The target is the molybdenum cofactor biosynthesis protein MoaE from the TACK group of archaea, or possibly one domain of it.

Target sequence: MRKQANRGVHASIIKDELDVRQIVNEMISQGEEEGALVMFLGFVKGMVNGIKVMKLKFEAYEPLASNKLAEIVRQESKEVKDIRVYHRVGELKPNDPIIYIFVSAKNRHTAFETAKRVLERVKHEVPIFKLEIREDGEYWVVGDNKRVKRSKLGNDDH

Starting minibinder: MTREEIIIELLEKFEKAKDVKEAREFIKELKKQLDENDEIVIIEPSVWIWVRVILANGNEHESLYQIR

Predicted complex (target, then binder):
């Protein structure tokens, strides 16, 4: 049984791909005044700065990652009907889905703004770490454009 | 105490550090416990510092300090 912080919230760390059609149909069927559903789908790039990506390894620091994810969804759900957020962990290859964010709202402005805000919060507040395995080495991804090459004694930049 | 037990204790102290300065001092002490066949991973985004130690025997230990 998950800790109570996650109860009743559609937010989780997952390993497998989602059935996107099923989730969309569920969210639409539960609508009353809703007329917009926004999905953000992040997936593994095949190239980064001209260098081939072989795979990504995602790891979550639990239970903090799951608790933070649920907290974000709970807080952001005050203004919309339904938010669902799922982030994969494990080894992922180019074109594999990584993160799913679904927002169902009364209008498109609210749906887009909420999805954007949720995405930014997940990226900055949830301890989910990415190791990028490229042709030229292995890199910890610590921001949108920041990588730190893997080493035995860690990176001393911090 | 074994070396591994010392590392586990330092990771616990790191998580409970009073401020980021003390957390970084525990990282320095942790590095002194490692030998050439061990690996340490340190990732520090804006809101926490994550540390993972990978020992030559394959055992892994990790800790996370929430920056405050």
């Amino acid at each position: 049984m998950r800790k109570q912080a996650n109860r009743g919230v559609h937010a989780s760390i997952i390993k497998d791909e989602l059935d996107v059609r099923q989730i969309v149909n569920e969210m639409i069927s539960q609508g009353e005044e809703e007329g917009a559903l926004v999905m953000f789908l992040g997936f593994v790039k095949g190239m980064v700065n001209g260098i081939k990506v072989m795979k990504l390894k995602f790891e979550a620091y639990e239970p903090l990652a799951s608790n933070k994810l649920a907290e974000i969804v709970r807080q952001e759900s005050k203004e919309v009907k339904d938010i669902r957020v799922y982030h994969r962990v494990g080894e992922l290859k180019p074109n594999d889905p990584i993160i799913y964010i679904f927002v169902s709202a009364k209008n498109r402005h609210t749906a887009f703004e909420t999805a954007k805000r949720v995405l930014e919060r997940v990226k900055h507040e949830v301890p989910i770490f990415k190791l990028e395995i490229r042709e030229d080495g292995e890199y910890w991804v610590v921001g949108d454009n920041k990588r730190v090459k893997r080493s035995k004694l860690g990176n001393d930049d911090h | 105490m074994t070396r591994e037990e010392i590392i586990i204790e330092l990771l616990e102290k790191f998580e409970k550090a009073k401020d980021v300065k003390e957390a970084r001092e525990f990282i320095k002490e942790l590095k002194k416990q490692l030998d050439e066949n061990d690996e340490i991973v340190i990732i520090e985004p804006s809101v926490w510092i994550w540390v993972r130690v990978i020992l030559a025997n394959g055992n892994e230990h990790e800790s996370l300090y929430q920056i405050r």

Every structure and every effect on binding described here is predicted by computation, and none is measured.

## Variant 1: D38E

The starting design is the reference, the best design so far, and it has no reliable pose on the target, so its contacts are unknown. What does D38E do in a binder loop?

Predicted affinity stays about level, and the reference is kept. The side chain is one carbon longer with the same charge, and the pose remains uncertain.

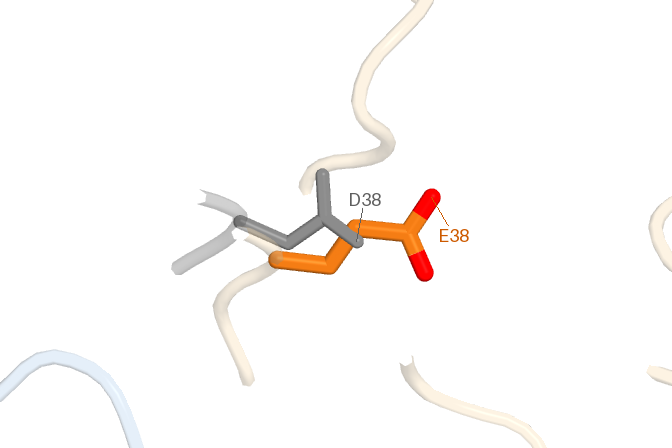
D38E has no target residue near enough to draw; close-ups show the old side chain in gray, the new in orange and target residues in blue. These views use one predicted model apiece and draw its polar contacts as dashes; the text follows the consensus of the predictions, so the two can differ.

## Variant 2: I40V and E44L

Neither I40 nor E44, in the binder's first strand, has a known partner. How do I40V and E44L fare together?

The modelled interaction is essentially unchanged. Trimming one hydrophobic side chain and replacing an acid with another hydrophobic one leaves the binder without a settled position.

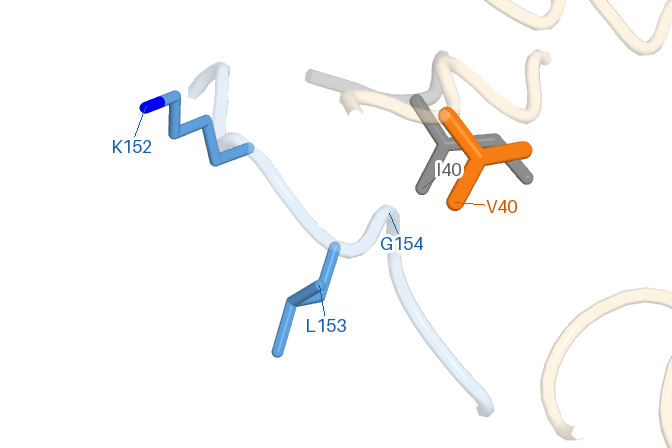
I40V is shown with target K152, L153 and G154.

## Variant 3: R24H, I43V and L64E

What follows from R24H in the binder's second helix, I43V in its first strand and L64E in its third, all sites without established contacts?

Predicted affinity falls, and the pose is still unresolved. Putting a charge in place of leucine may remove a useful hydrophobic surface, but any of the three mutations could be responsible.

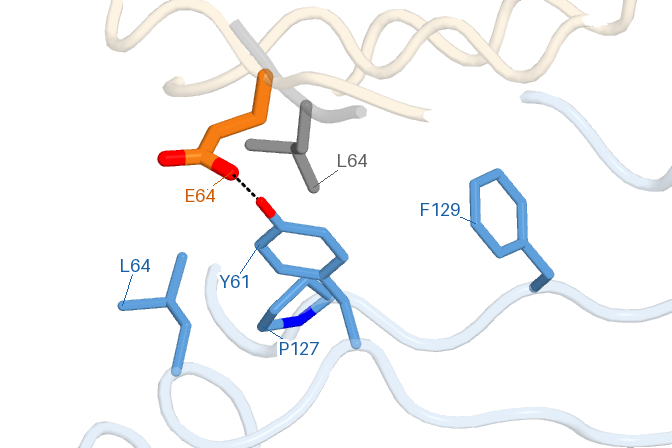
L64E is shown with target Y61, L64, P127 and F129.

## Variant 4: K31R and E36D

Binder K31 lies in the second helix and E36 in the loop after it, with no contacts assigned. What is the effect of K31R with E36D?

The pair is computed to be roughly neutral. Both mutations preserve charge, and no dependable pose emerges.

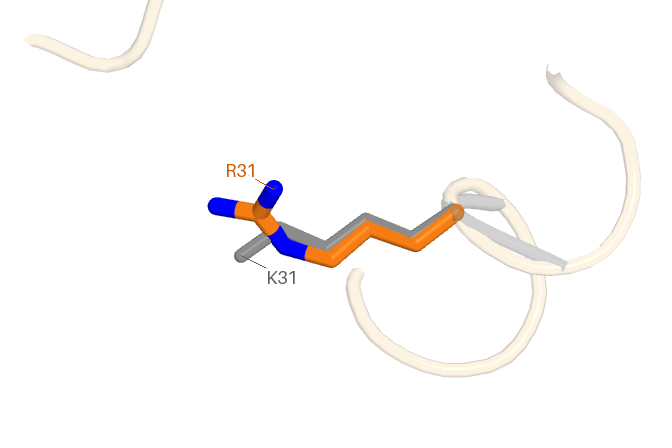
K31R is shown with the old binder laid onto the new pose and no target residue in drawing range.

## Variant 5: I40D and W48L

What happens with I40D and W48L, in the binder's first and second strands, where the original partners are unknown?

The result is a predicted loss, with no trustworthy pose to explain it. Aspartate is generally poor at forming strands, and leucine offers less surface than tryptophan, so either could contribute.

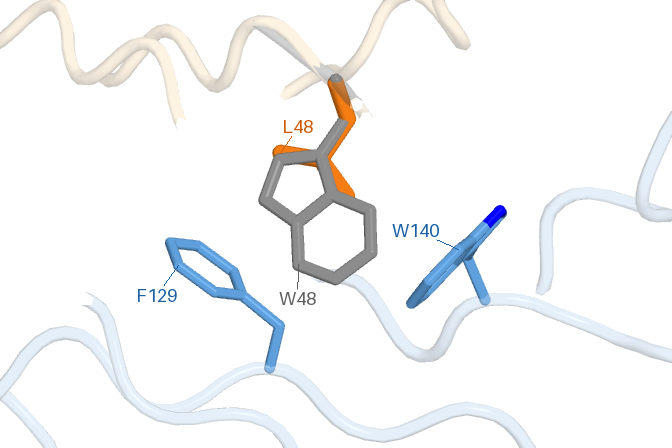
W48L is shown with target F129 and W140, the old binder laid onto the new pose.

## Variant 6: E39W, E62N and L64R

Binder E39 is in the first strand, and E62 and L64 are in the third, none with defined contacts. How does the design respond to E39W, E62N and L64R?

The modelled interaction gets weaker. Two negative charges disappear and a positive one replaces a leucine, but with the pose undetermined the cause cannot be located.

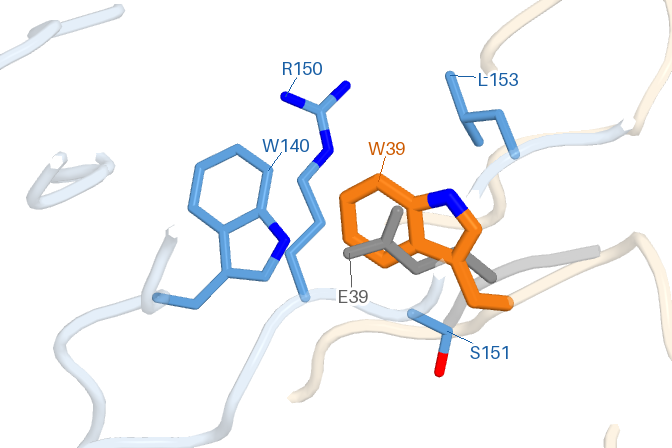
E39W is shown with target W140, R150, S151 and L153, the old binder laid onto the new pose.

## Variant 7: K31E

What does reversing a charge with K31E do in the binder's second helix, where the lysine has no known partner?

Predicted affinity hardly moves, so the reference stands. E31 makes no lasting contact with the target in this variant, which may be why its charge matters little.

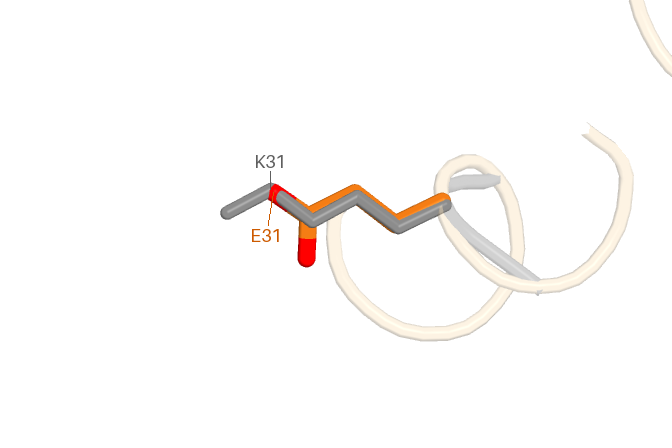
K31E is shown with the old binder laid onto the new pose and no target residue nearby.

## Variant 8: I40A

I40A cuts a first-strand side chain of the binder, with no assigned contacts, down to a methyl group. Does predicted binding change?

It stays much the same, and the pose remains unclear. Bulk at this position appears to contribute little in the starting design.

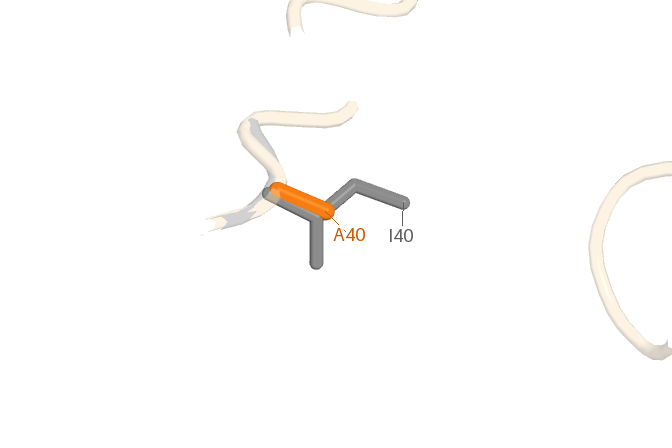
I40A is shown with the old binder laid onto the new pose and no target residue close enough to draw.

## Variant 9: K31I, L34G and I42L

What comes of K31I in the binder's second helix, L34G in the following loop and I42L in the first strand, none with identified partners?

The combination is computed to be unfavorable, and its placement is uncertain. Glycine in place of leucine might loosen the binder's own fold, though the three effects cannot be separated.

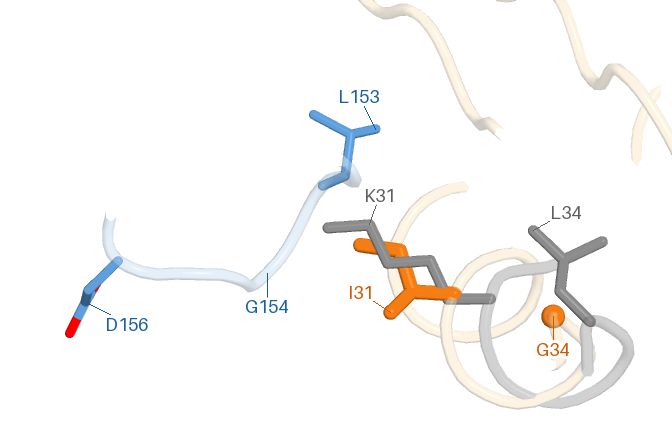
K31I and L34G are shown with target L153, G154 and D156.

## Variant 10: R24E

Binder R24, in the second helix, has no established contact. What does the charge reversal R24E bring?

There is no appreciable predicted gain or loss, and still no firm pose. The sign of this charge seems unimportant here.

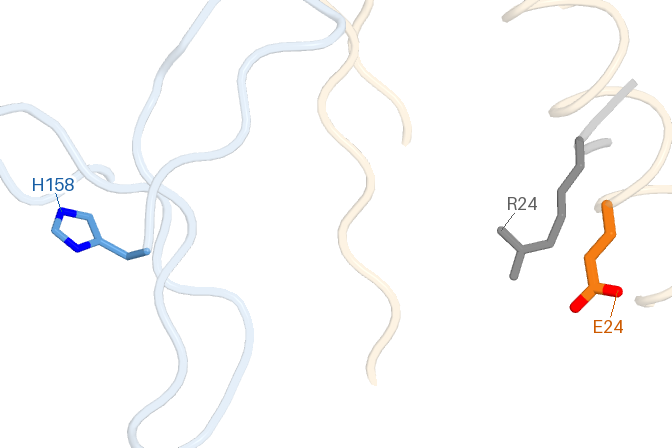
R24E is shown with target H158.

## Variant 11: W48H

How does W48H, a smaller and more polar ring in the binder's second strand, compare with a tryptophan whose partners are undefined?

The two are about even in predicted affinity, and the reference keeps its tryptophan. Since neither design docks reliably, this says little about what a formed interface would need here.

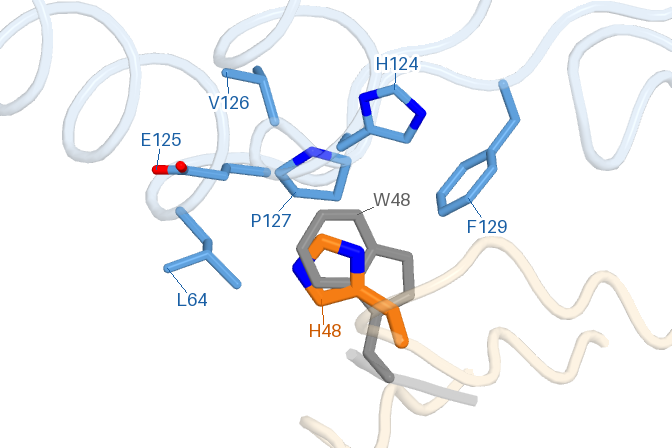
W48H is shown with target L64, H124, E125, V126, P127 and F129.

## Variant 12: R24F, K31R and I43M

What is the effect of R24F and K31R in the binder's second helix with I43M in its first strand, all without known contacts?

The modelled interaction holds about steady. An added aromatic ring and a more flexible strand side chain do not settle the pose.

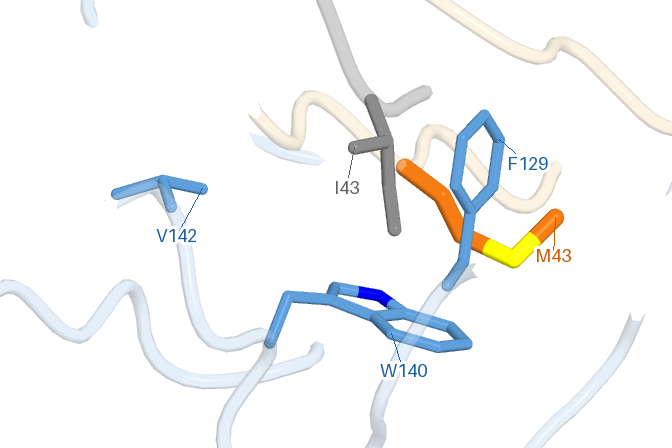
I43M is shown with target F129, W140 and V142.

## Variant 13: I40P

I40P removes a backbone hydrogen-bond donor from the binder's first strand, at a residue with no defined partner. How does it fare?

It is computed to make little difference, and the pose stays ambiguous. Proline often disrupts strands, but may be tolerated this near the start of one.

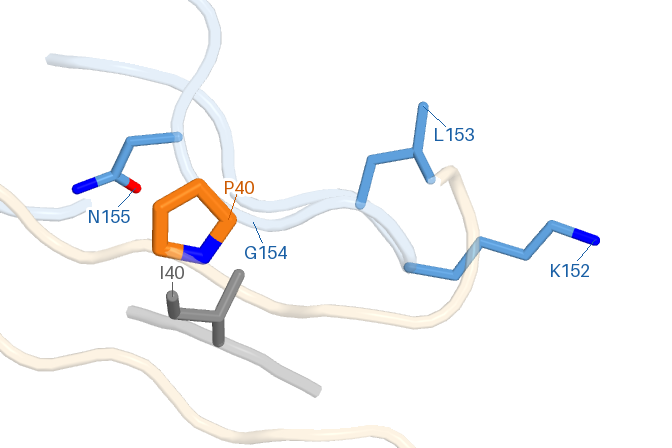
I40P is shown with target K152, L153, G154 and N155.

## Variant 14: E39L, V41L and E62L

What do E39L and V41L in the binder's first strand and E62L in its third do, at sites whose contacts are unknown?

Together they are predicted to diminish binding, with no credible pose. Like variant 6, this one removes both E39 and E62, hinting that one or both acids are useful, although other mutations are present each time.

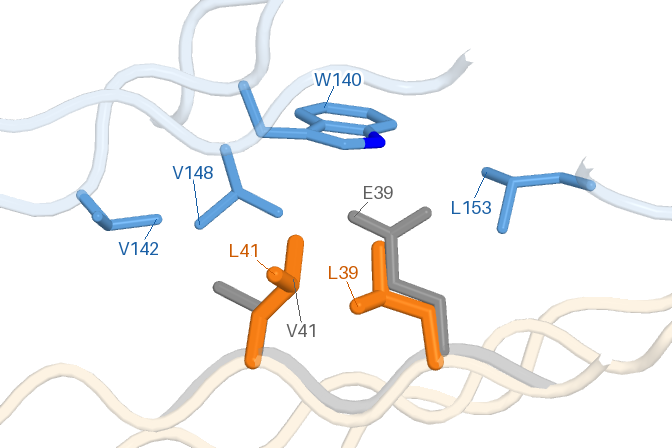
E39L and V41L are shown with target W140, V142, V148 and L153, the old binder laid onto the new pose.

## Variant 15: W50L

Binder W50 sits in the second strand, with no assigned partner. What happens when W50L replaces its large ring system with a branched side chain?

Predicted affinity rises, and this variant becomes the reference. The binder now has a defined pose, with L50 resting against target Y61 and F129. Leucine probably fits beside these aromatic rings where tryptophan is too bulky, and as the only mutation it accounts for the gain.

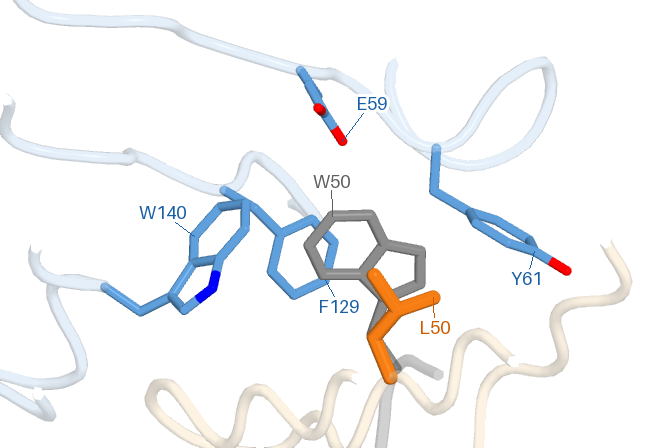
W50L is shown with target E59, Y61, F129 and W140.

## Variant 16: E36Q, V41I and E44L

In the reference, binder loop residue E36 grazes target K152. On the first strand, V41 lies against target W140 and E44 brushes target V142. What do E36Q, V41I and E44L do?

The modelled interaction weakens, and the reference is retained. The pose becomes unreliable again, so no new contacts can be read. Isoleucine may crowd target W140, or losing two acids may matter, but no mutation is tested alone.

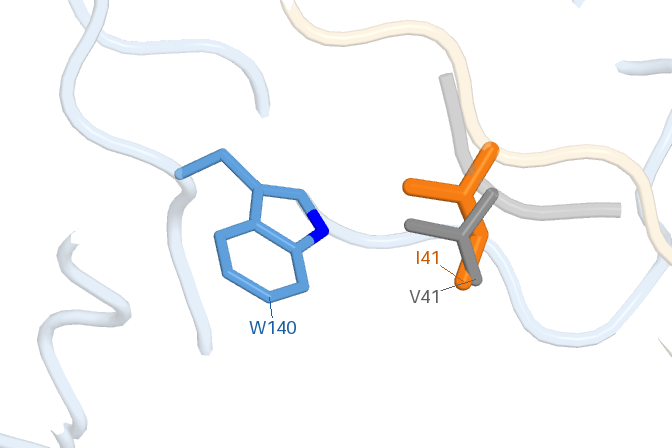
V41I is shown with target W140.

## Variant 17: P45K and E60R

Binder P45, in the first strand, rests on target F129 and V142, while E60, in the third, has no persistent target contact. How do P45K and E60R affect the design?

They bring a large predicted gain, making this the new reference. The pose shifts, K45 hydrogen-bonds to the backbone of target K123, and R60 forms a salt bridge with target E59. Lysine can donate a hydrogen bond that proline cannot, and arginine complements an acid that glutamate would repel. Both plausibly help, in unknown proportions.

Elsewhere, binder E39 gains a hydrogen bond to target W140 and a salt bridge with target R150, and binder V47 settles against target E125. Binder I43 leaves target W140, and binder S46 loses its hydrogen bonds to target H124.

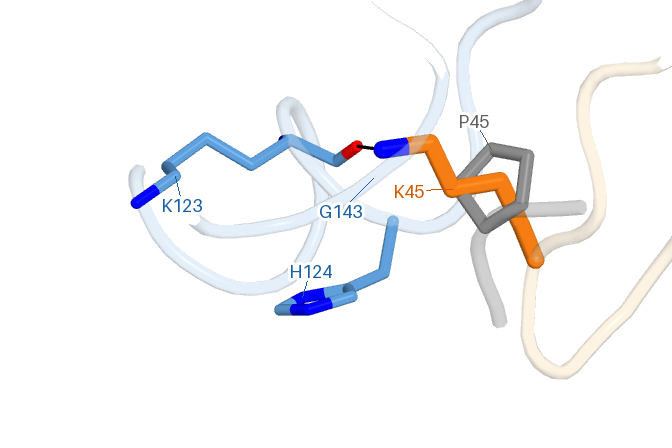
P45K is shown with target K123, H124 and G143, the old binder laid onto the new pose.

## Variant 18: V47H and L64W

Binder V47, in a loop, touches target E125. Binder L64, in the third strand, sits against the target's Y61, L64 and P127. What follows from V47H and L64W?

Predicted affinity falls sharply, and the reference is unchanged. H47 still touches target E125, while W64 keeps the target's Y61 and L64 but loses P127. New packing appears between binder E39, V41 and L50 and target W140, F129 and P127, respectively, so added contacts alone are no guide. Tryptophan may fit this patch poorly, but histidine could share the blame, and the contacts do not explain so large a drop.

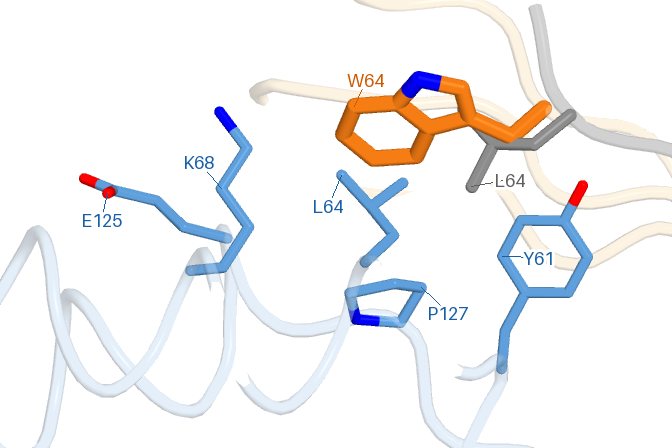
L64W is shown with target Y61, L64, K68, E125 and P127.

## Variant 19: N37G, V41N and S46G

Binder loop residues N37 and S46 make no consistent target contact, and V41, in the first strand, leans on target W140. What is the result of N37G, V41N and S46G?

The trio is predicted to boost binding and becomes the reference. G37 forms a backbone-to-backbone hydrogen bond with target L153, N41 both packs against and hydrogen-bonds to target W140, and G46 lightly touches target H124.

Binder D38 and E44 gain backbone hydrogen bonds with target L153 and G143, respectively, and binder I43 returns to target W140. Binder E39 loses its hydrogen bond to W140, while binder V47 and R52 stop packing on target E125 and F129. The glycines may let the backbone approach more closely, with asparagine taking over the bond to W140, but their separate effects are unknown.

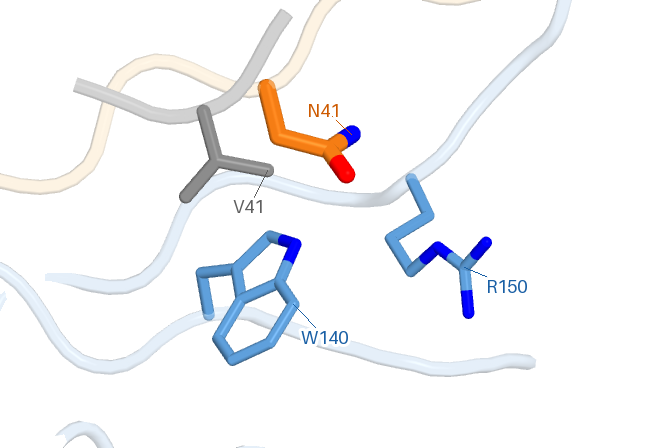
V41N is shown with target W140 and R150.

## What the predictions favor

The best design overall is variant 19, carrying N37G, V41N, P45K, S46G, W50L and E60R. Its predicted affinity is far above that of the start, and its interface is modelled with confidence.

Final minibinder: MTREEIIIELLEKFEKAKDVKEAREFIKELKKQLDEGDEINIIEKGVWILVRVILANGNRHESLYQIR

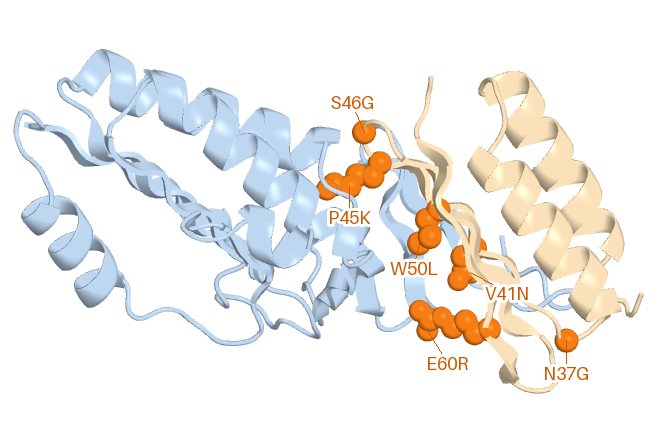
The final complex shows the target in pale blue, the binder in pale orange and side chains that differ from the start as orange spheres.

The predictions favor a well-fitted hydrophobic surface over target Y61, P127, F129 and W140. Binder L50 covers Y61 and F129, binder L64 meets those two and P127, and binder I43 spans F129 and W140. Leucine at position 50 has the clearest support. Binder W48 lies across the target's L64, K68, E125, P127 and F129 and hydrogen-bonds to the E125 backbone, suggesting that a large ring suits that position.

Around this patch, the models favor complementary polar groups. Binder R52 and R60 pair with target E59, binder E39 pairs with target R150, and binder N41 hydrogen-bonds to target W140. The long side chain of binder K45 packs against target F129 and hydrogen-bonds to the backbone of target K123, V126 and I128. The binder's own backbone bonds to target L153 through G37 and D38, to G143 through E44, and to H124 through V47, an arrangement that glycines at 37 and 46 may ease.

The predictions argue against tryptophan at binder position 50. More tentatively, because these changes come in groups, they disfavor a charge or tryptophan at 64, a larger hydrophobic residue at 41, and removing both E39 and E62, the latter of which rests on target Y61. Single mutations at 24, 31 and 40 offer little computed benefit, though they are tested only in a design that lacks a settled pose.